Side-chain swaps in a minibinder against an actinomycete oxidoreductase

The target was an SDR family NAD(P)-dependent oxidoreductase from Actinomycetes.

Target sequence: MTSTSAPVLVVLGVGPGLGMSVAHRFGAEGHRVALISRSPQRHPDYLAALADKGVEAAAYVADANDSGRLRTALDAVRDRFGRIDVGYYGPAAFETAPTGDITGLDAAGAQAALDGVVPAVDFASQLLPEMRRRGSGGCCSPEG

Starting minibinder sequence: MKFSVDSNSSFEEIKEEMASNNGVFSFSSSPDDFLTALFKILLAAPYNGSFPGLFITADDDDDDDDDDGRFRLSLFADEDALREFLS

Computed backbone of the complex, before any changes:
């Protein structure tokens, strides 16, 4: 699973609505798909739906709010597929969705906005190192 | 439509750019500044009642290694905008 392998999408917070719609669309574009949700109950159905369309997929259990378990899942994705090219952070991964303009929020609203934002930043922080090494380790290193 | 954000971008600059790009926002940032930009963008976003999610990708297809690679954030103003993109 090296440089010529199909690109990999991670769907963090997969559900039957938007998350699976994203998985199907990227799968139709040739991506392999890793699905992550807090509960494994729907994973067999999701994997079957993707397999019916010829999409290579795998499923993992993690909670976006548990940075350590998320790291374990993302490491497993990389072990399975060798790379991650696209990360999707979906609404099912939130306990509290960001709403409204924070410049007008009260304290409770500000806390809710932060609670919705921090896990998305953590997800990005766990994706970027491998993506950066792969992108920046190419032709311009001292060997090339 | 592309917009570069870094740790020096103000909330007002971010808000103005997002307001002028109804529907779909796509931002590119250096690796060192991406998390700060993401945090500022999410806090500044004028969400319309629901959060449809966001995409994080490497922005290095035709870029050479001169810029140490860049990362792209794509987010959508609402669920309808995202579903249109997926259709």
């Amino acid at each position: 699973m090296t440089s010529t392998s199909a690109p990999v999408l991670v769907v963090l917070g997969v559900g039957p609505g938007l998350g699976m719609s994203v998985a199907h669309r990227f799968g139709a574009e040739g991506h392999r798909v890793a699905l992550i949700s807090r509960s494994p109950q729907r994973h067999p159905d999701y994997l079957a739906a993707l397999a019916d369309k010829g999409v290579e997929a795998a499923a993992y259990v993690a909670d976006a709010n548990d940075s350590g378990r998320l790291r374990t899942a993302l490491d497993a994705v990389r072990d399975r597929f060798g790379r991650i090219d696209v990360g999707y952070y979906g609404p099912a991964a939130f306990e509290t969705a960001p709403t409204g303009d924070i410049t007008g929020l009260d304290a409770a609203g500000a806390q809710a906005a932060l609670d919705g934002v921090v896990p998305a930043v953590d997800f990005a922080s766990q994706l970027l190192p491998e993506m950066r090494r792969r992108g920046s380790g190419g032709c311009c290193s001292p060997e090339g | 439509m592309k917009f570069s954000v870094d740790s020096n971008s103000s909330f007002e600059e971010i808000k103005e750019e997002m307001a002028s790009n109804n529907g779909v926002f796509s931002f590119s940032s250096s690796p060192d500044d991406f998390l700060t930009a993401l945090f500022k963008i999410l806090l500044a976003a004028p969400y319309n009642g629901s959060f449809p999610g966001l995409f994080i990708t490497a922005d290095d297809d035709d870029d050479d290694d001169d810029d140490d690679g860049r990362f792209r954030l794509s987010l959508f103003a609402d669920e309808d905008a995202l579903r249109e993109f997926l259709s």

All structures and binding effects described here were computed, and none is an experimental observation.

With Leu35Phe, Thr57Ser, Phe71His and Phe85Met, the first variant was predicted to bind less avidly than the starting design, which remained the template. In the binder, Leu35 had rested against target Ala124, Ser125 and Leu128, Thr57 against target Val86, and Phe71 against target Leu128, Met131 and Arg132, while Phe85 had no steady partner. The variant could not be placed reliably, so its contacts offered no explanation.

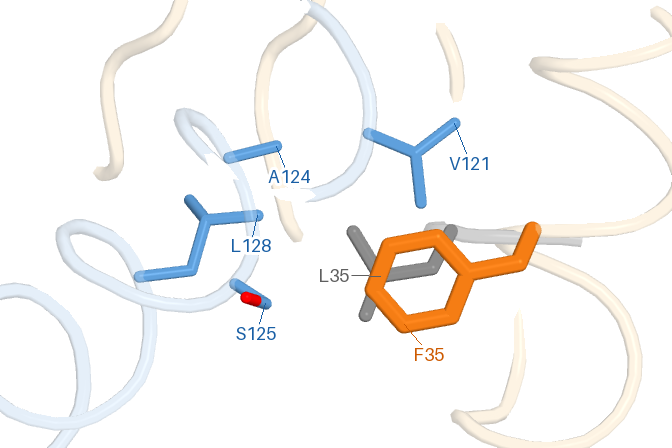
Leu35Phe near target Val121, Ala124, Ser125 and Leu128, with the old side chain in gray, the new one in orange and target residues in blue. Throughout, dashed lines are the polar contacts of just the one model drawn; the description keeps to bonds found in a majority of the models.

The Asp32Tyr and Phe39Leu variant was dropped for weaker predicted binding. On the binder's second helix, Asp32 had formed a salt bridge with target Arg132, and Phe39 had covered target Leu114, Val117 and Val121. Tyrosine lacks the charge and leucine offers less surface, but without a dependable pose neither explanation could be checked.

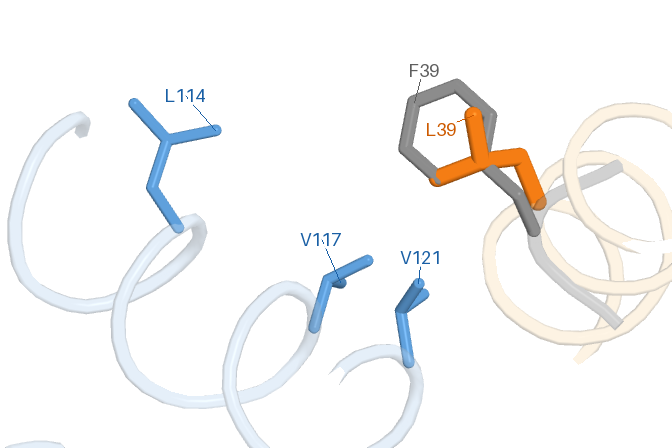
Phe39Leu near target Leu114, Val117 and Val121.

Introducing Leu35Met and Gly53Val greatly increased the predicted affinity, and this variant became the template. Binder Met35 kept the leucine's partners and also reached target Val121. On the binder's second strand, Gly53 had only grazed target residues 88 to 91, whereas Val53 packed against target Tyr88. Valine favors strand geometry more than glycine does, and flexible methionine can follow an uneven helical surface, so either swap could have supplied the gain.

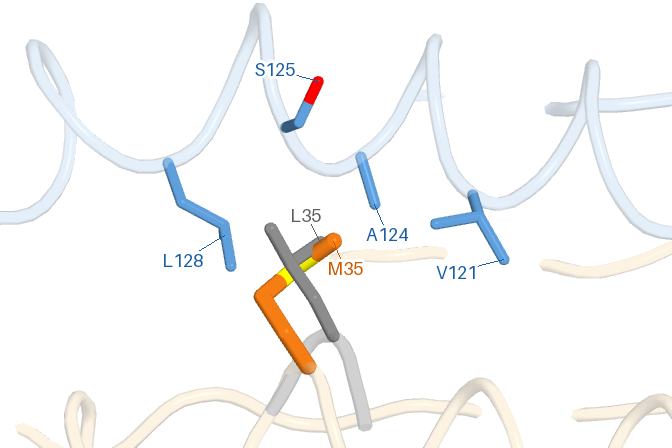
Leu35Met beside target Val121, Ala124, Ser125 and Leu128.

The next step combined Asn48Leu and Gly49Trp, and computed binding was far weaker than the template's. Both lay in the binder loop preceding the second strand. Position 48 had no stable contact before or after, but Gly49 had shared a backbone hydrogen bond with target Phe94, and Trp49 found no lasting partner. The loop may have needed a conformation that glycine adopts more easily.

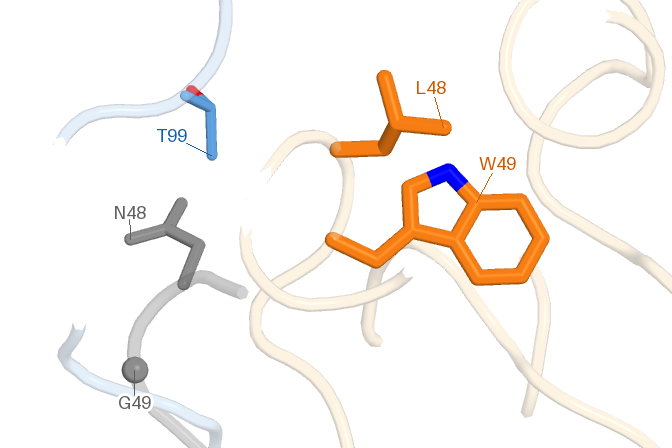
Gly49Trp and Asn48Leu near target Thr99, with the old binder laid onto the new pose.

With Phe39Glu, Leu82Phe, Arg83Gln and Leu86Met, the binder was expected to hold the target much less avidly. Binder Phe39 had packed against target Val117, while Glu39 merely brushed target Val121. On the binder's third helix, Gln83 lost the arginine's hydrogen bond to target Ser21, Phe82 added target Val22 to its contact with Leu18, and Met86 kept the leucine's contacts with target Ser21, Val22 and Arg25. A charge facing a nonpolar patch was a plausible cause, although it was not isolated.

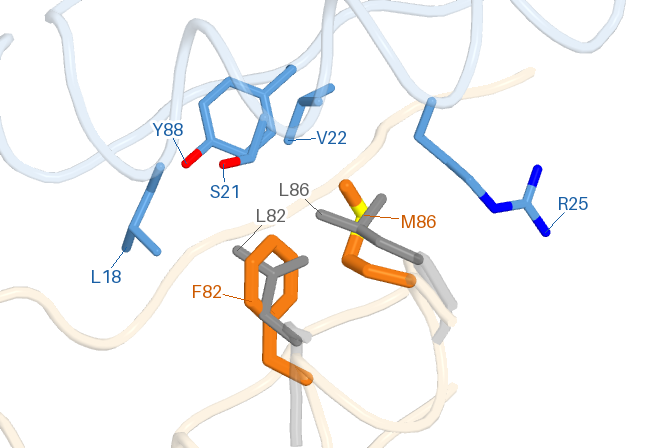
Leu86Met and Leu82Phe near target Leu18, Ser21, Val22, Arg25 and Tyr88.

The Asn48Tyr and Phe55Ile variant bound worse in the model and was set aside. Binder position 48 again found no partner. On the second strand, Phe55 had spanned target Val22, Phe26 and Tyr88, but Ile55 retained only Tyr88, and the pose shifted. The shorter, branched side chain probably could not fill the space that the ring had occupied.

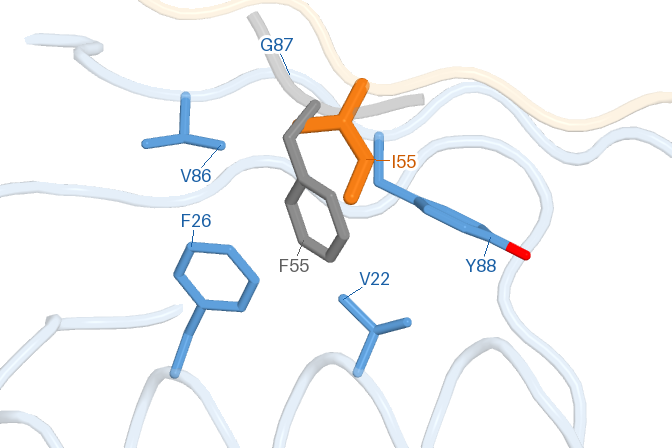
Phe55Ile among target Val22, Phe26, Val86, Gly87 and Tyr88.

Introducing Ser50Met, Phe71Leu, Leu82Phe and Arg83Ile sharply reduced the predicted affinity. On the binder's third strand, Leu71 kept target Met131 but lost Leu128 and Arg132, and in the loop Met50 gave up the serine's faint contact with target Ala93. Binder Ile83 traded the hydrogen bond with target Ser21 for packing on Leu18, while Phe82 spread across target Leu18, Val22 and Tyr88. The binder moved, suggesting that the added hydrophobic bulk had displaced it from a better fit.

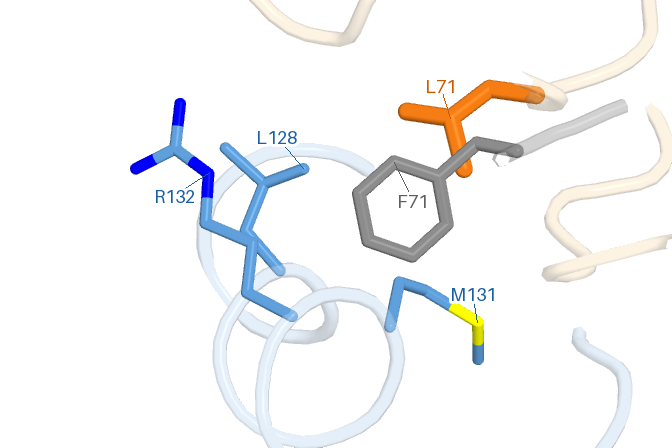
Phe71Leu near target Leu128, Met131 and Arg132.

Asp32Glu and Ser87Gln were assessed next, and modelled binding was on par with that of the template, which was retained. Binder Glu32 preserved the salt bridge to target Arg132, and the terminal Gln87 only skimmed target Arg25, as the serine had. Both positions apparently had room for a longer side chain of similar chemistry.

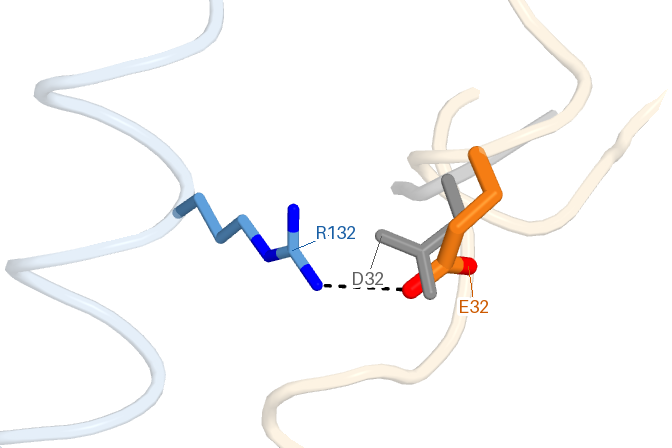
Asp32Glu beside target Arg132.

With Pro31Arg and Phe39Trp, predicted binding fell steeply. Binder Pro31 had packed against target Arg132, whereas Arg31 made only glancing contact with target Leu128 and Pro129, and the neighboring salt bridge from binder Asp32 disappeared. Binder Trp39 lay on target Val121 instead of Val117. Repulsion between the arginines or a poor fit of the larger ring could have been responsible.

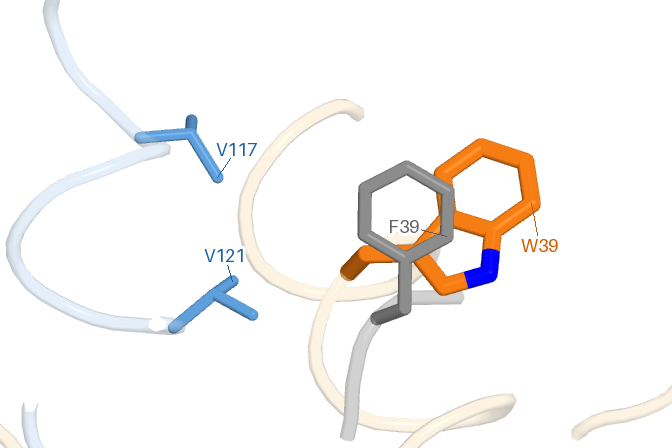
Phe39Trp beside target Val117 and Val121.

The Leu54Phe, Phe71Tyr, Ala77Thr and Asp78Ser variant was predicted to bind better and became the template, carrying Met35 and Val53 forward. Binder Phe54 kept its backbone hydrogen bond and packing with target Tyr89, and also reached target Ala120. Binder Tyr71 gave up target Met131 but stayed against Leu128 and Arg132, adding a hydrogen bond to the Leu128 backbone. Binder loop positions 77 and 78 had no steady contacts in either form, making the aromatic swaps the likelier contributors. Elsewhere, binder Lys15 gained a hydrogen bond to the backbone of target Gly100, and the Asp32 salt bridge was lost, so that bridge appeared dispensable.

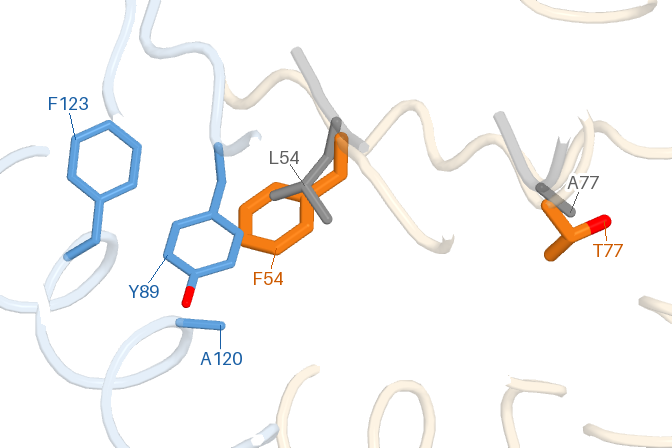
Leu54Phe and Ala77Thr, shown with target Tyr89, Ala120 and Phe123.

Introducing Phe34Met, Leu43Phe, Gly49Ala and Ala58Lys decreased the computed affinity. Binder Met34 still met target Leu128, Phe43 added target Leu114 to Val117, and Ala49, like the glycine, only grazed a target loop. At the end of the binder's second strand, Ala58 had nestled against target Met131 and Arg132, whereas Lys58 packed and formed a backbone hydrogen bond with target Asp85. The pose shifted, and binder Met35 and Phe39 lost target Val121 and Val117, respectively, which may have outweighed the new contacts.

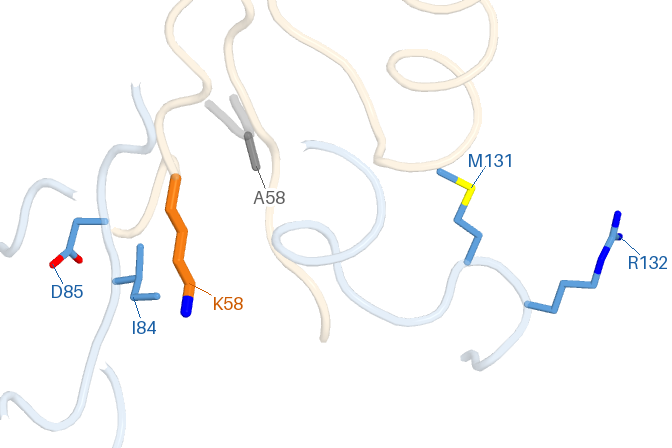
Ala58Lys near target Ile84, Asp85, Met131 and Arg132.

The following step brought together Glu79Arg, Leu82Tyr, Leu86Trp and Ser87Gln, and predicted binding was much weaker than the template's. Binder Arg79 largely lost the glutamate's packing on target Leu18, although Tyr82 still touched that residue. Binder Trp86 held target Arg25 and reached Phe26 but left Ser21 and Val22, and Gln87 lost the serine's slight contact with Arg25. The altered pose suggested that large rings fitted this face of the third helix poorly.

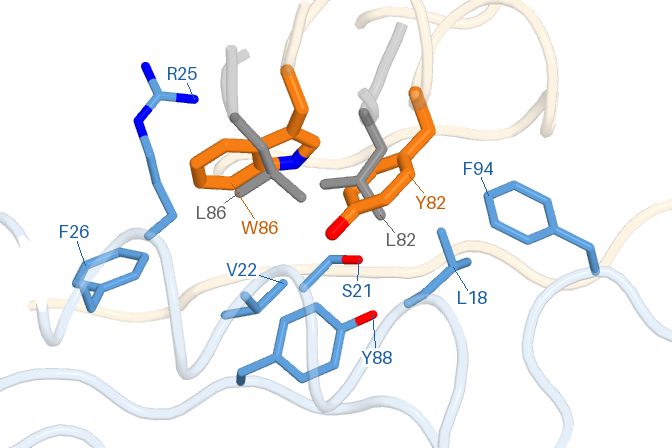
Leu86Trp and Leu82Tyr near target Leu18, Ser21, Val22, Arg25, Phe26 and Tyr88.

With Ser26Ile, Leu43Asp, Thr57Leu and Asp60His, the binder was expected to bind far less avidly. Binder Leu43 had packed against target Val117 and Thr57 against target Val86, while Ser26 had only brushed target Pro142, and Asp60 target Gly135 and Ser136. No reliable pose emerged. Burying an aspartate against valine would be costly, but that explanation remained an inference.

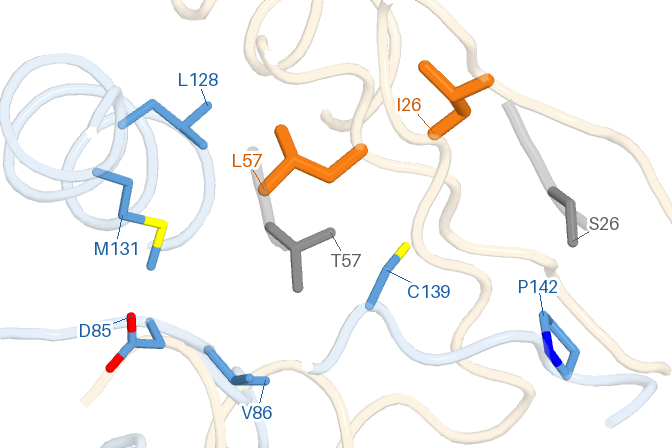
Thr57Leu and Ser26Ile near target Asp85, Val86, Leu128, Met131, Cys139 and Pro142, with the variant laid onto the earlier design's pose.

The Val5Ile, Tyr47Phe, Ser50Asn and Tyr71Leu variant showed no clear gain or loss in predicted binding, and the template stood. Binder position 5 remained without a partner. As the pose shifted, binder Phe47 moved from target Pro98 to Thr99, Ile102 and Leu105, and Asn50 settled against target Phe94. Binder Leu71 lost the tyrosine's hydrogen bond and its contact with target Arg132 but packed on Leu128 and Met131. The new loop contacts may have compensated, and leucine at 71 was evidently tolerable in this setting.

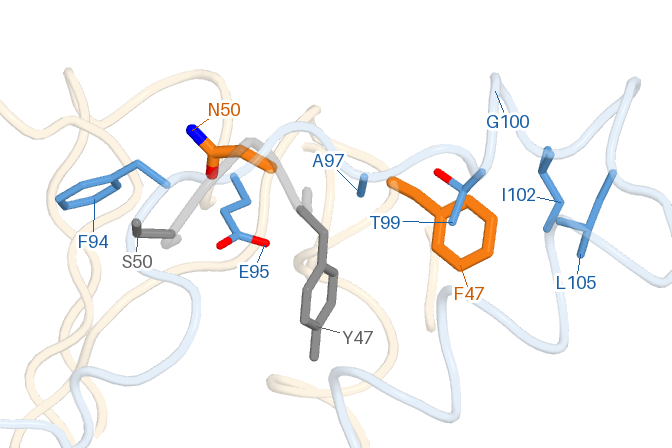
Tyr47Phe and Ser50Asn near target Phe94, Thr99, Ile102 and Leu105, with the old binder laid onto the new pose.

Introducing Glu79Phe and Leu86Gln greatly lowered the predicted affinity. Binder Glu79 had rested on target Leu18, and Leu86 had lain against target Ser21, Val22 and Arg25, with a backbone hydrogen bond to Arg25. The variant's position was too uncertain to define new contacts, although a polar amide would be a poor substitute for leucine beside Val22.

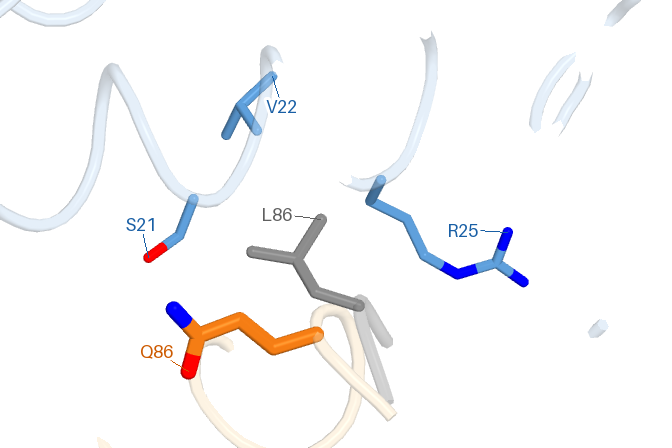
Leu86Gln near target Ser21, Val22 and Arg25, with the variant laid onto the earlier design's pose.

Phe55Tyr, Glu79Asp, Phe85Met and Leu86Lys were then assessed together, and modelled binding fell far below the template's. Binder Tyr55 kept target Phe26 and Tyr88 but exchanged Val22 for Val86, and the shorter Asp79 no longer held target Leu18. Binder Met85 replaced packing on target Cys140 with a backbone hydrogen bond to target Arg25, which Lys86 scarcely touched. The pose moved, perhaps because a hydroxyl and a positive charge suited this largely nonpolar surface poorly.

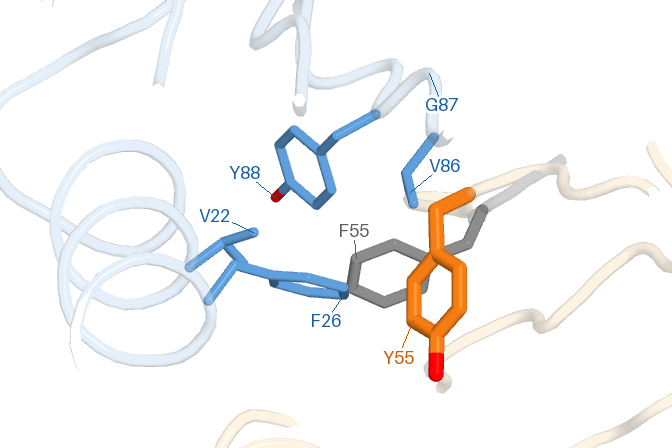
Phe55Tyr among target Val22, Phe26, Val86, Gly87 and Tyr88.

The best design overall combined Leu35Met and Gly53Val with Leu54Phe, Phe71Tyr, Ala77Thr and Asp78Ser. It was predicted to bind far better than the starting design, with a confidently modelled interface.

Final minibinder sequence: MKFSVDSNSSFEEIKEEMASNNGVFSFSSSPDDFMTALFKILLAAPYNGSFPVFFITADDDDDDDDDDGRYRLSLFTSEDALREFLS

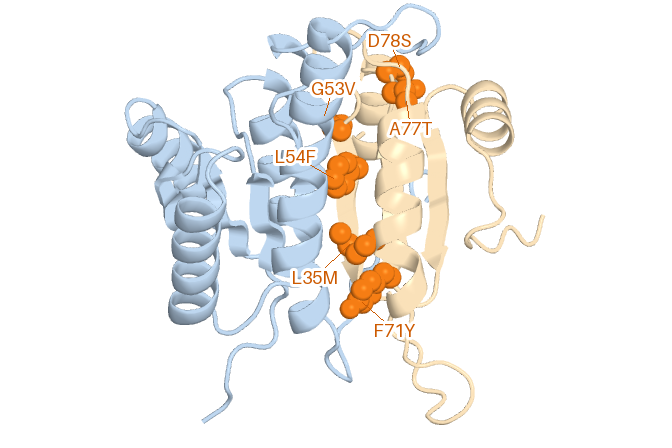
The whole final complex, with the target in pale blue, the binder in pale orange and the side chains that differ from the start as orange spheres.

The predictions favored a binder that paired a strand with the target and flanked it with closely fitted nonpolar side chains, although no swap was tested alone. Binder Phe54 and Ile56 made backbone hydrogen bonds with target Tyr89 and Gly87. Along that strand, the preferred residues were valine at 53, phenylalanine at 54 and 55, threonine at 57 and alanine at 58. The target helix running through Val117, Val121, Ala124 and Leu128 was best met by flexible Met35, aromatic Phe34 and Phe39, and aliphatic Leu42 and Leu43 on the binder. Tyrosine at binder position 71 offered both packing and a hydrogen bond, though it was not essential.

On the other flank, target Leu18, Ser21, Val22 and Arg25 favored leucines at binder positions 82 and 86, supported by Glu79 and Arg83, and every variant that altered any of these positions was predicted to bind far worse. The predictions also argued against charges at binder positions 39 and 43, larger rings at 39 or 55, and replacing Gly49. Extra contacts did not by themselves signal improvement, particularly when they came with a displaced pose.